Mutations in an antibody Fv modelled against a bacterial DUF4160 protein

The target was a small bacterial protein containing a DUF4160 domain, and the sequence used may represent one domain of it. The site was largely helical, running from S56 to D74. It combined the lysines K59, K63 and K67 and the acidic E60, D70 and D74 with hydrophobic F66, F69 and L71. Nearby strands contributed V4, L5, I7 and V43, and a loop supplied S8.

Target sequence: MPTVLYISGWRLFFYSNEGSEPIHIHAQKADMECKFWILSEEVDIKEAFSFNLSTSGRKEIRKIIFKNFDLIVDSWNAYFNK

Starting Fv: VH: EVQLVESGGGLVQPGGSLRLSCAASGFDFGDSYIHWVRQAPGKGLEWVASIRVGIGYKSYADSVKGRFTISADTSKNTAYLQMNSLRAEDTAVYYCARDSLLDDDDGNTYEVIDYWGQGTLVTVSS VL: DIQMTQSPSSLSASVGDRVTITCRASQSIYDYLAWYQQKPGKAPKLLIYSASSLASGVPSRFSGSRSGTDFTLTISSLQPEDFATYYCQQDLRRITFGQGTKVEIK

A model of the two together, with the target as the first chain:
């Protein structure tokens, strides 16, 4: 629901009701959807699920998440008061 | 054409304050990622601070955290660096810079600093 | 912070020489590495981004490569206009630069 960033047609966001889950980011562009767990200490991500995510789409969203890693972590902590 | 023009540099005493401006044109400022990078005389480049203008997300180098504040005014297409509690080691040319969205060799979109201003000199000495 | 260790600090070479400059990251930064050229009194200019992608208008004699945390900028045949200082830069987490390599033409 809250949008963290729009970039290159991707919307990166959280659902407001998922604050008890481990830190993650949802992303969508056109009919592609995905969720990635954020491994803060490792500076790494792990795909939780995807839907219609193309090979090129996966490469693109992974680069976007890594470039904006600190923004995502800070946004999660601020939104969920962590 | 993309332009970044820094201003506000000058001579200031230790402990003093100075505000740098970066006037932007030729691109969508409200959707930009703006950085301040400094270079002490005869030394290398040092990142100082960044702001993702559209969402107001700011980050700072440890050397300036608590003393410097980056900000942006979208009505004036201008980014600012407020520098407080200045020290001699803050003496540098201060560049304003902006990310471009470029495609890498694999076709993936990549953000990278591509445009730089001319720089403005800040000298901190008594 | 991610440290970028750049070498050499300076070098002298003749026109036509192959020049190699290296940077080592203190941890994995994937391909989030750029190379900049800076001439005296000028702002830096982007040469290479994403470790190996050539920026627009940059001559093909410039190339970049990666092996793990080691990154290399190569100038295949040095030209007089290549006199400059070169910096690597990571932007995975809070931008950091290498200390620079000054290239002097003999």

All structures and binding outcomes described here came from computational prediction, not from measurement. Residues are numbered sequentially along each chain; antibody residues carry the label VH or VL, and unlabelled residues belong to the target. Each variant added one mutation to the running best, initially the starting Fv, and was compared with it.

The first variant carried VH Y57R in CDR-H2. The tyrosine had packed against L71 and D74 and formed hydrogen bonds with D74 and the backbone of D70. Predicted binding was greatly reduced, and the model could not place the variant with confidence. Although arginine might seem suited to two nearby aspartates, its flexible chain was probably a poor substitute for a ring that both covered a leucine and positioned a hydroxyl.

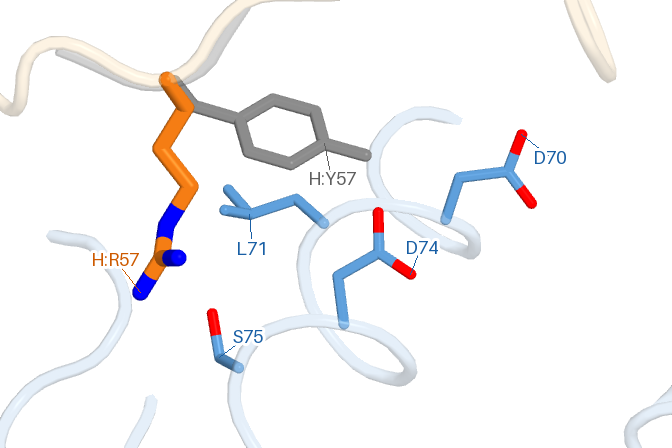
VH Y57R, overlaid on the earlier pose near D70, L71 and D74, with the old side chain gray, the new one orange and target residues blue. The close-ups each come from a single predicted structure, whose polar contacts are dashed; the description keeps to bonds found in a majority of the models.

In CDR-H3, VH E111T replaced a glutamate that lay against I7 and K67 and hydrogen-bonded to K67 through its backbone. Computed binding fell sharply, and no reliable pose emerged. The short, branched threonine may have lacked the reach to pack here, and it also removed a negative charge beside a lysine.

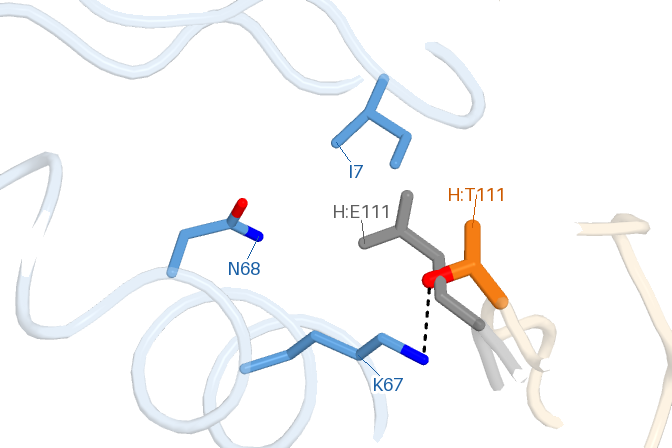
VH E111T with target residues I7, K67 and N68.

The mutation VL Y30F removed the hydroxyl from a CDR-L1 tyrosine resting on F66. Predicted binding was essentially unchanged, so the starting design remained the running best. Phenylalanine kept the F66 contact, and VH T109 gained a hydrogen bond to S8. The hydroxyl appeared dispensable in this background.

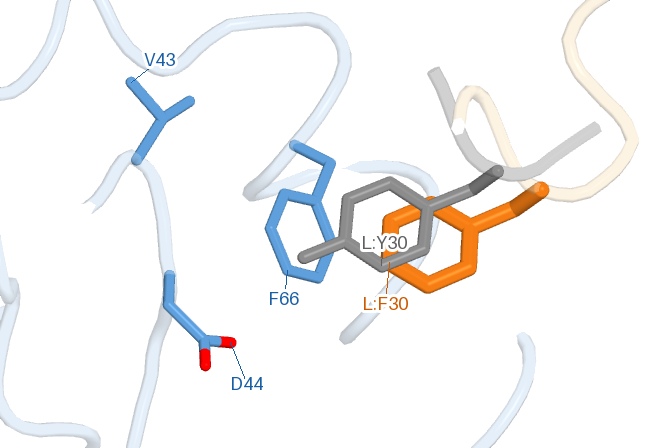
VL Y30F beside V43, D44 and F66 of the target.

VH N108, which packed against K59 from CDR-H3, was changed in VH N108H. Computed binding held about level, and the mutation was not kept. Histidine touched K59 and E60 and hydrogen-bonded to the side chain and backbone of S56. Such bonds at the edge of a site may do little more than replace bonds to water.

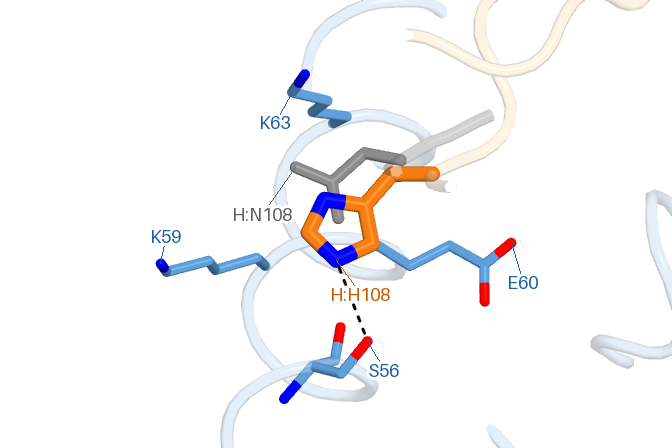
VH N108H with S56, K59, E60 and K63.

VH D99G removed a CDR-H3 aspartate that formed a salt bridge with K67. This greatly reduced predicted binding. Glycine made no persistent contact, and other interactions disappeared too: VH R52 with L5, VH T109 with E60 and VH E111 with I7. The spread of these losses suggested that the aspartate helped seat the loops as well as pairing with the lysine, although the flexibility of glycine could also have contributed.

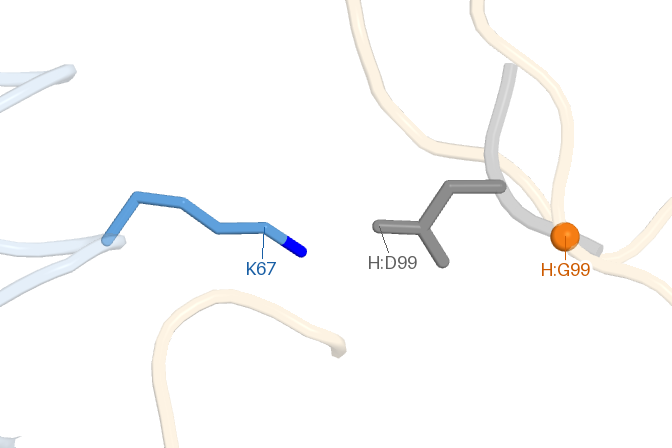
VH D99G and the target's K67.

With VL Y30L, the aromatic ring lying on F66 gave way to a smaller aliphatic group. There was no appreciable change in computed binding, and the tyrosine was retained. Leucine had no lasting contact with the target, while VH T109 gained a backbone hydrogen bond to E60. Packing on F66 from this position therefore seemed to contribute little.

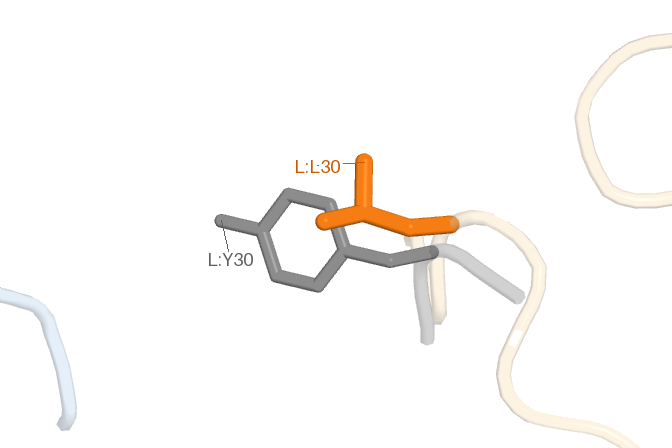
VL Y30L, with the old binder overlaid on the new pose and no target residue near enough to be drawn.

VH E111A cut the glutamate that contacted I7 and K67 down to a methyl group. Predicted binding was much reduced, and the complex could not be modelled confidently. Alanine and threonine can both make backbone hydrogen bonds, so their shared outcome pointed to the glutamate side chain, without separating its length from its charge.

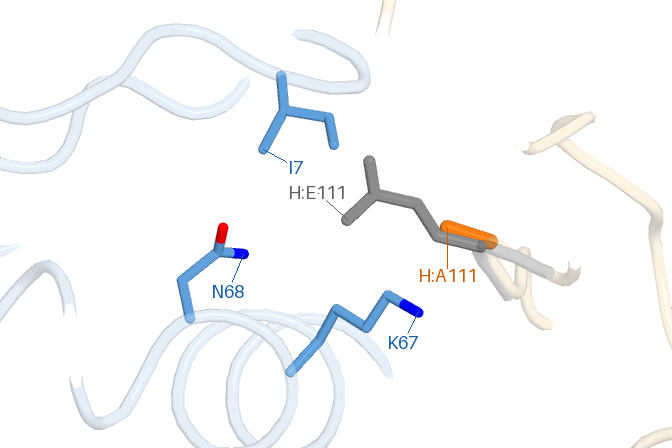
VH E111A shown with I7, K67 and N68.

In CDR-H1, VH Y33F altered a tyrosine that had no consistent contact with the target. Computed binding went up, and this variant became the running best. The phenylalanine only grazed K67, while VL D91 gained packing against the same lysine. Removing the hydroxyl may have let K67 settle better among its partners, but such small contact changes did not fully explain the gain.

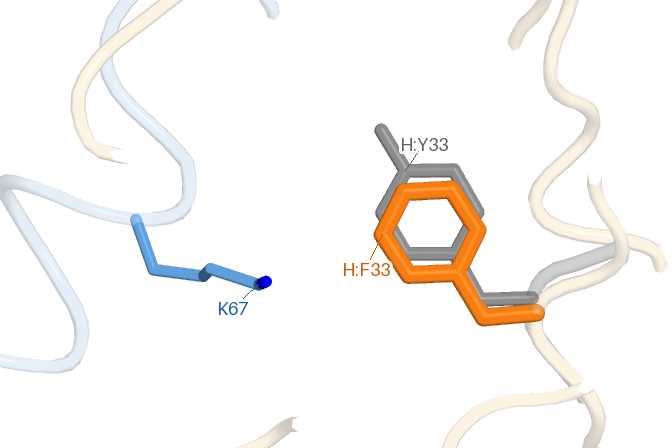
VH Y33F next to target residue K67.

VL R93D reversed the charge of a CDR-L3 arginine, which in the running best packed against V43 and D70. Computed binding dropped steeply, leaving no trustworthy pose. Aspartate was probably too short to cover V43, and it would have brought a negative charge close to D70.

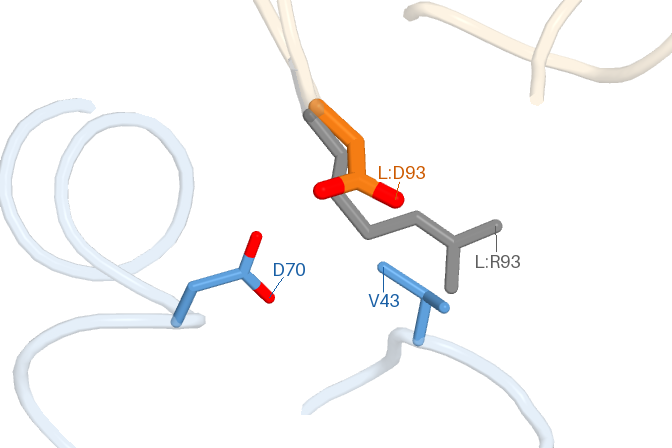
VL R93D overlaid on the earlier pose, with V43 and D70.

The mutation VL Y30Q replaced a tyrosine that now hydrogen-bonded to D44 as well as touching F66. Predicted binding was reduced. Glutamine kept the F66 contact but not the hydrogen bond. Since phenylalanine and leucine, which cannot form that bond, had been tolerated, the position may simply have preferred a less polar side chain. They had been tested before VH Y33F, however, so the comparison was imperfect.

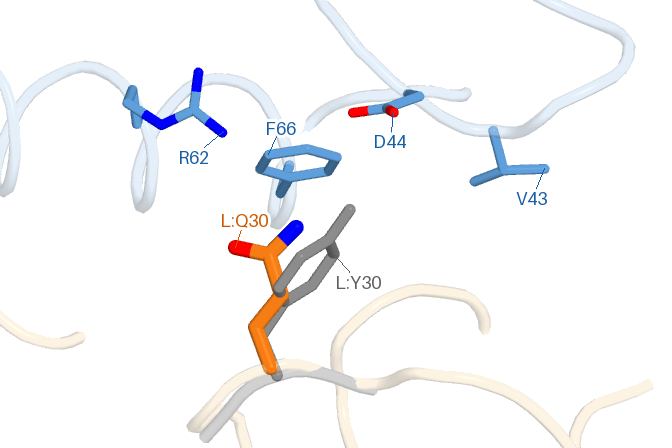
VL Y30Q with V43, D44, R62 and F66.

VH R52M exchanged a CDR-H2 arginine, which lay on L5 and hydrogen-bonded to N68, for an uncharged chain. A large fall in computed binding followed, and the model gave no dependable placement. Methionine could in principle mimic the aliphatic part of arginine, but not the guanidinium group, which implied that the polar tip mattered.

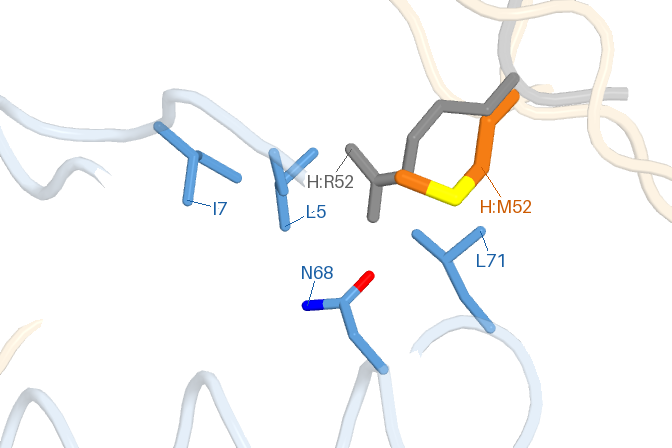
VH R52M among L5, I7, N68 and L71 of the target.

VL R93Y put an aromatic residue in place of the arginine that contacted V43 and D70. Predicted binding improved, and the mutation was carried forward alongside VH Y33F. Tyrosine kept both contacts, reached F69 and hydrogen-bonded to D70. New salt bridges joined VL R94 to D70 and VL D91 to K63, while packing was lost between VH T109 and S8, VL Y32 and F66, and VL D91 and K67. The ring probably suited the hydrophobic V43 and F69, with the neighbouring arginine supplying the charge for D70.

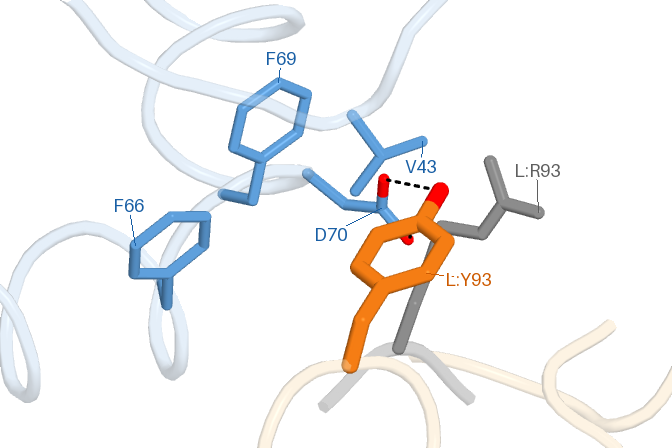
VL R93Y with V43, F66, F69 and D70.

In VH R52Y, tyrosine replaced the arginine spanning L5 and N68. Computed binding went down substantially. The ring still packed on L5, but the N68 hydrogen bond was gone. VH Y57 also lost its packing on D74, VH N108 shifted from S56 and E60 to K59, and VL Y30 gained a bond to D44. Together with the methionine result, this suggested that covering L5 was insufficient without arginine's charge or its bond to N68.

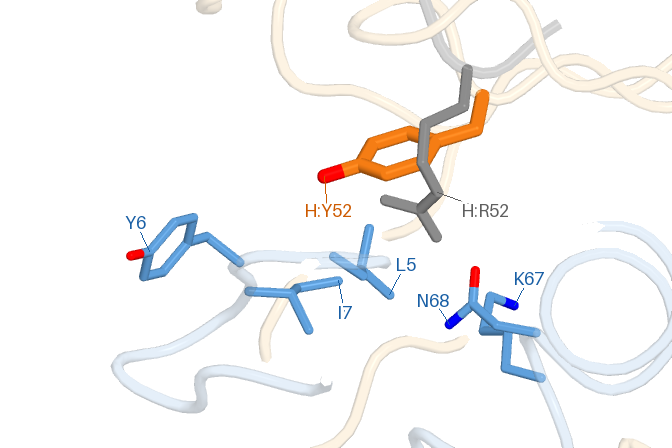
VH R52Y with L5, Y6, I7, K67 and N68.

VL L92W enlarged a CDR-L3 leucine that rested against F66. Predicted binding was improved, making this variant the running best. Tryptophan packed on both K63 and F66, and its backbone hydrogen-bonded to that of K67. VL D91 gained a backbone hydrogen bond to K63, while VL Y30 lost contact with F66. The broad indole probably covered the phenylalanine and the aliphatic stem of the lysine more fully than leucine could.

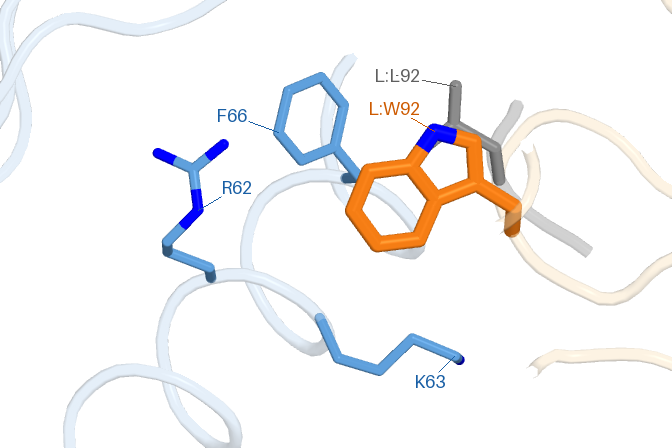
VL L92W beside R62, K63 and F66.

VH I55V shortened a CDR-H2 isoleucine in contact with L71. Computed binding stayed much the same, and isoleucine was kept. Valine still reached L71, while VH Y57 gained packing on D70 and lost a hydrogen bond to the L71 backbone. Either branched side chain seemed sufficient here.

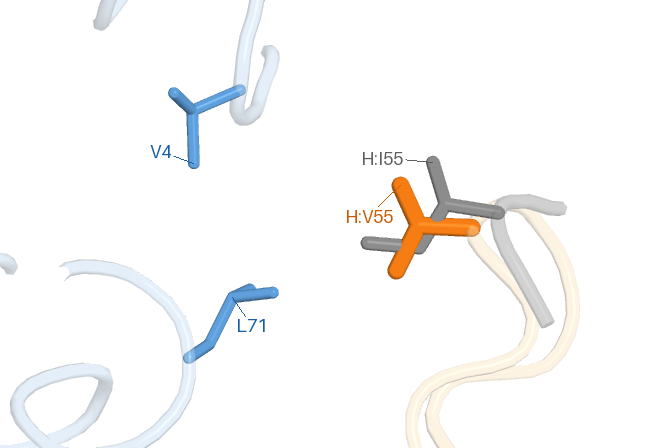
VH I55V with target residues V4 and L71.

At VH L101, a CDR-H3 leucine packed on I7, the mutation was VH L101F. It left predicted binding effectively unchanged and was not adopted. Phenylalanine likewise contacted I7; elsewhere, VH N108 gained a bond to the S56 backbone and VH Y110 lost contact with E60. The larger ring apparently found no further surface to bury.

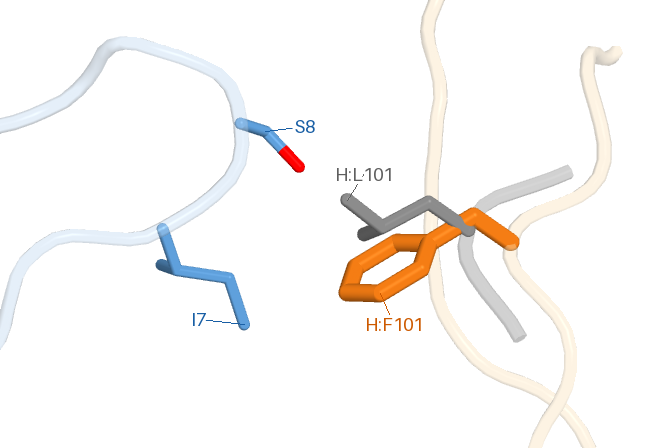
VH L101F near I7 and S8.

VL Y32W replaced a CDR-L1 tyrosine lying against K63. Computed binding hardly moved, and the running best stood. Tryptophan contacted K59 as well as K63, and VH N108 again gained a bond to the S56 backbone. Extra contact with a flexible, probably exposed lysine may have been worth little.

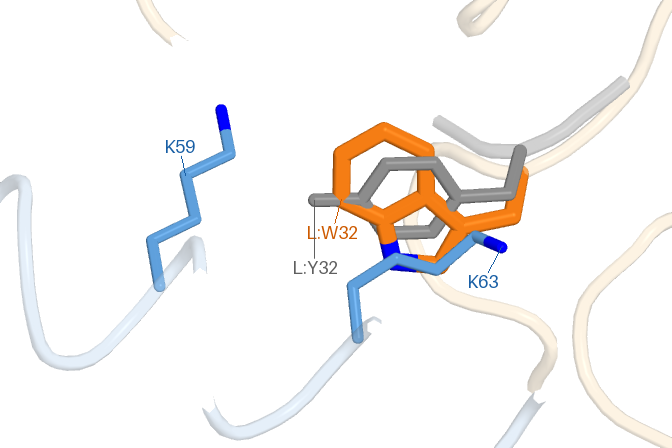
VL Y32W with the target's K59 and K63.

The best design overall combined VH Y33F, VL R93Y and VL L92W. Its predicted binding was greatly improved over that of the starting Fv, and its interface was modelled with confidence.

Final Fv: VH: EVQLVESGGGLVQPGGSLRLSCAASGFDFGDSFIHWVRQAPGKGLEWVASIRVGIGYKSYADSVKGRFTISADTSKNTAYLQMNSLRAEDTAVYYCARDSLLDDDDGNTYEVIDYWGQGTLVTVSS VL: DIQMTQSPSSLSASVGDRVTITCRASQSIYDYLAWYQQKPGKAPKLLIYSASSLASGVPSRFSGSRSGTDFTLTISSLQPEDFATYYCQQDWYRITFGQGTKVEIK

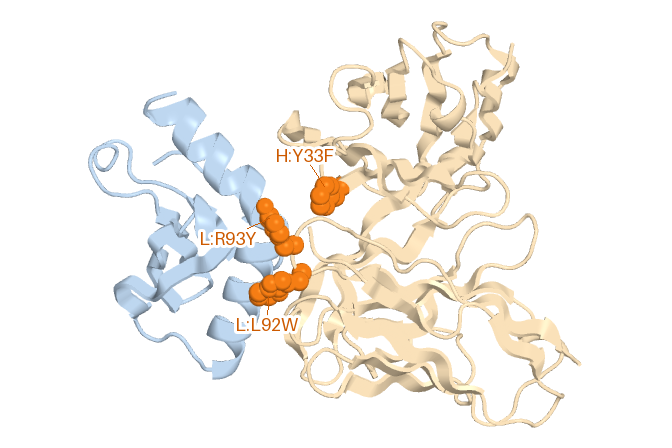
The final complex, with the target pale blue, the binder pale orange and side chains differing from the start shown as orange spheres.

Taken together, the predictions favoured a binder organised around K67 of the target, with an aspartate at VH 99 to pair with it, a glutamate at VH 111 packing across it and I7, and phenylalanine rather than tyrosine at VH 33. They also favoured arginine at VH 52 for L5 and N68, and tyrosine at VH 57 for D70, L71 and D74. Aromatic residues were preferred in CDR-L3: tryptophan at VL 92 over K63 and F66, and tyrosine at VL 93 against V43, F69 and D70, with VL D91 and VL R94 providing complementary charges.

The modelled interface tolerated the hydrophobic exchanges at VH 55, VH 101 and VL 30, and gained nothing evident from added contacts at VH 108 or VL 32. The changes it disfavoured were shortening VH D99 or VH E111, replacing VH R52 with an uncharged residue, exchanging VH Y57 for arginine, introducing glutamine at VL 30, and placing an acidic residue at VL 93 beside D70.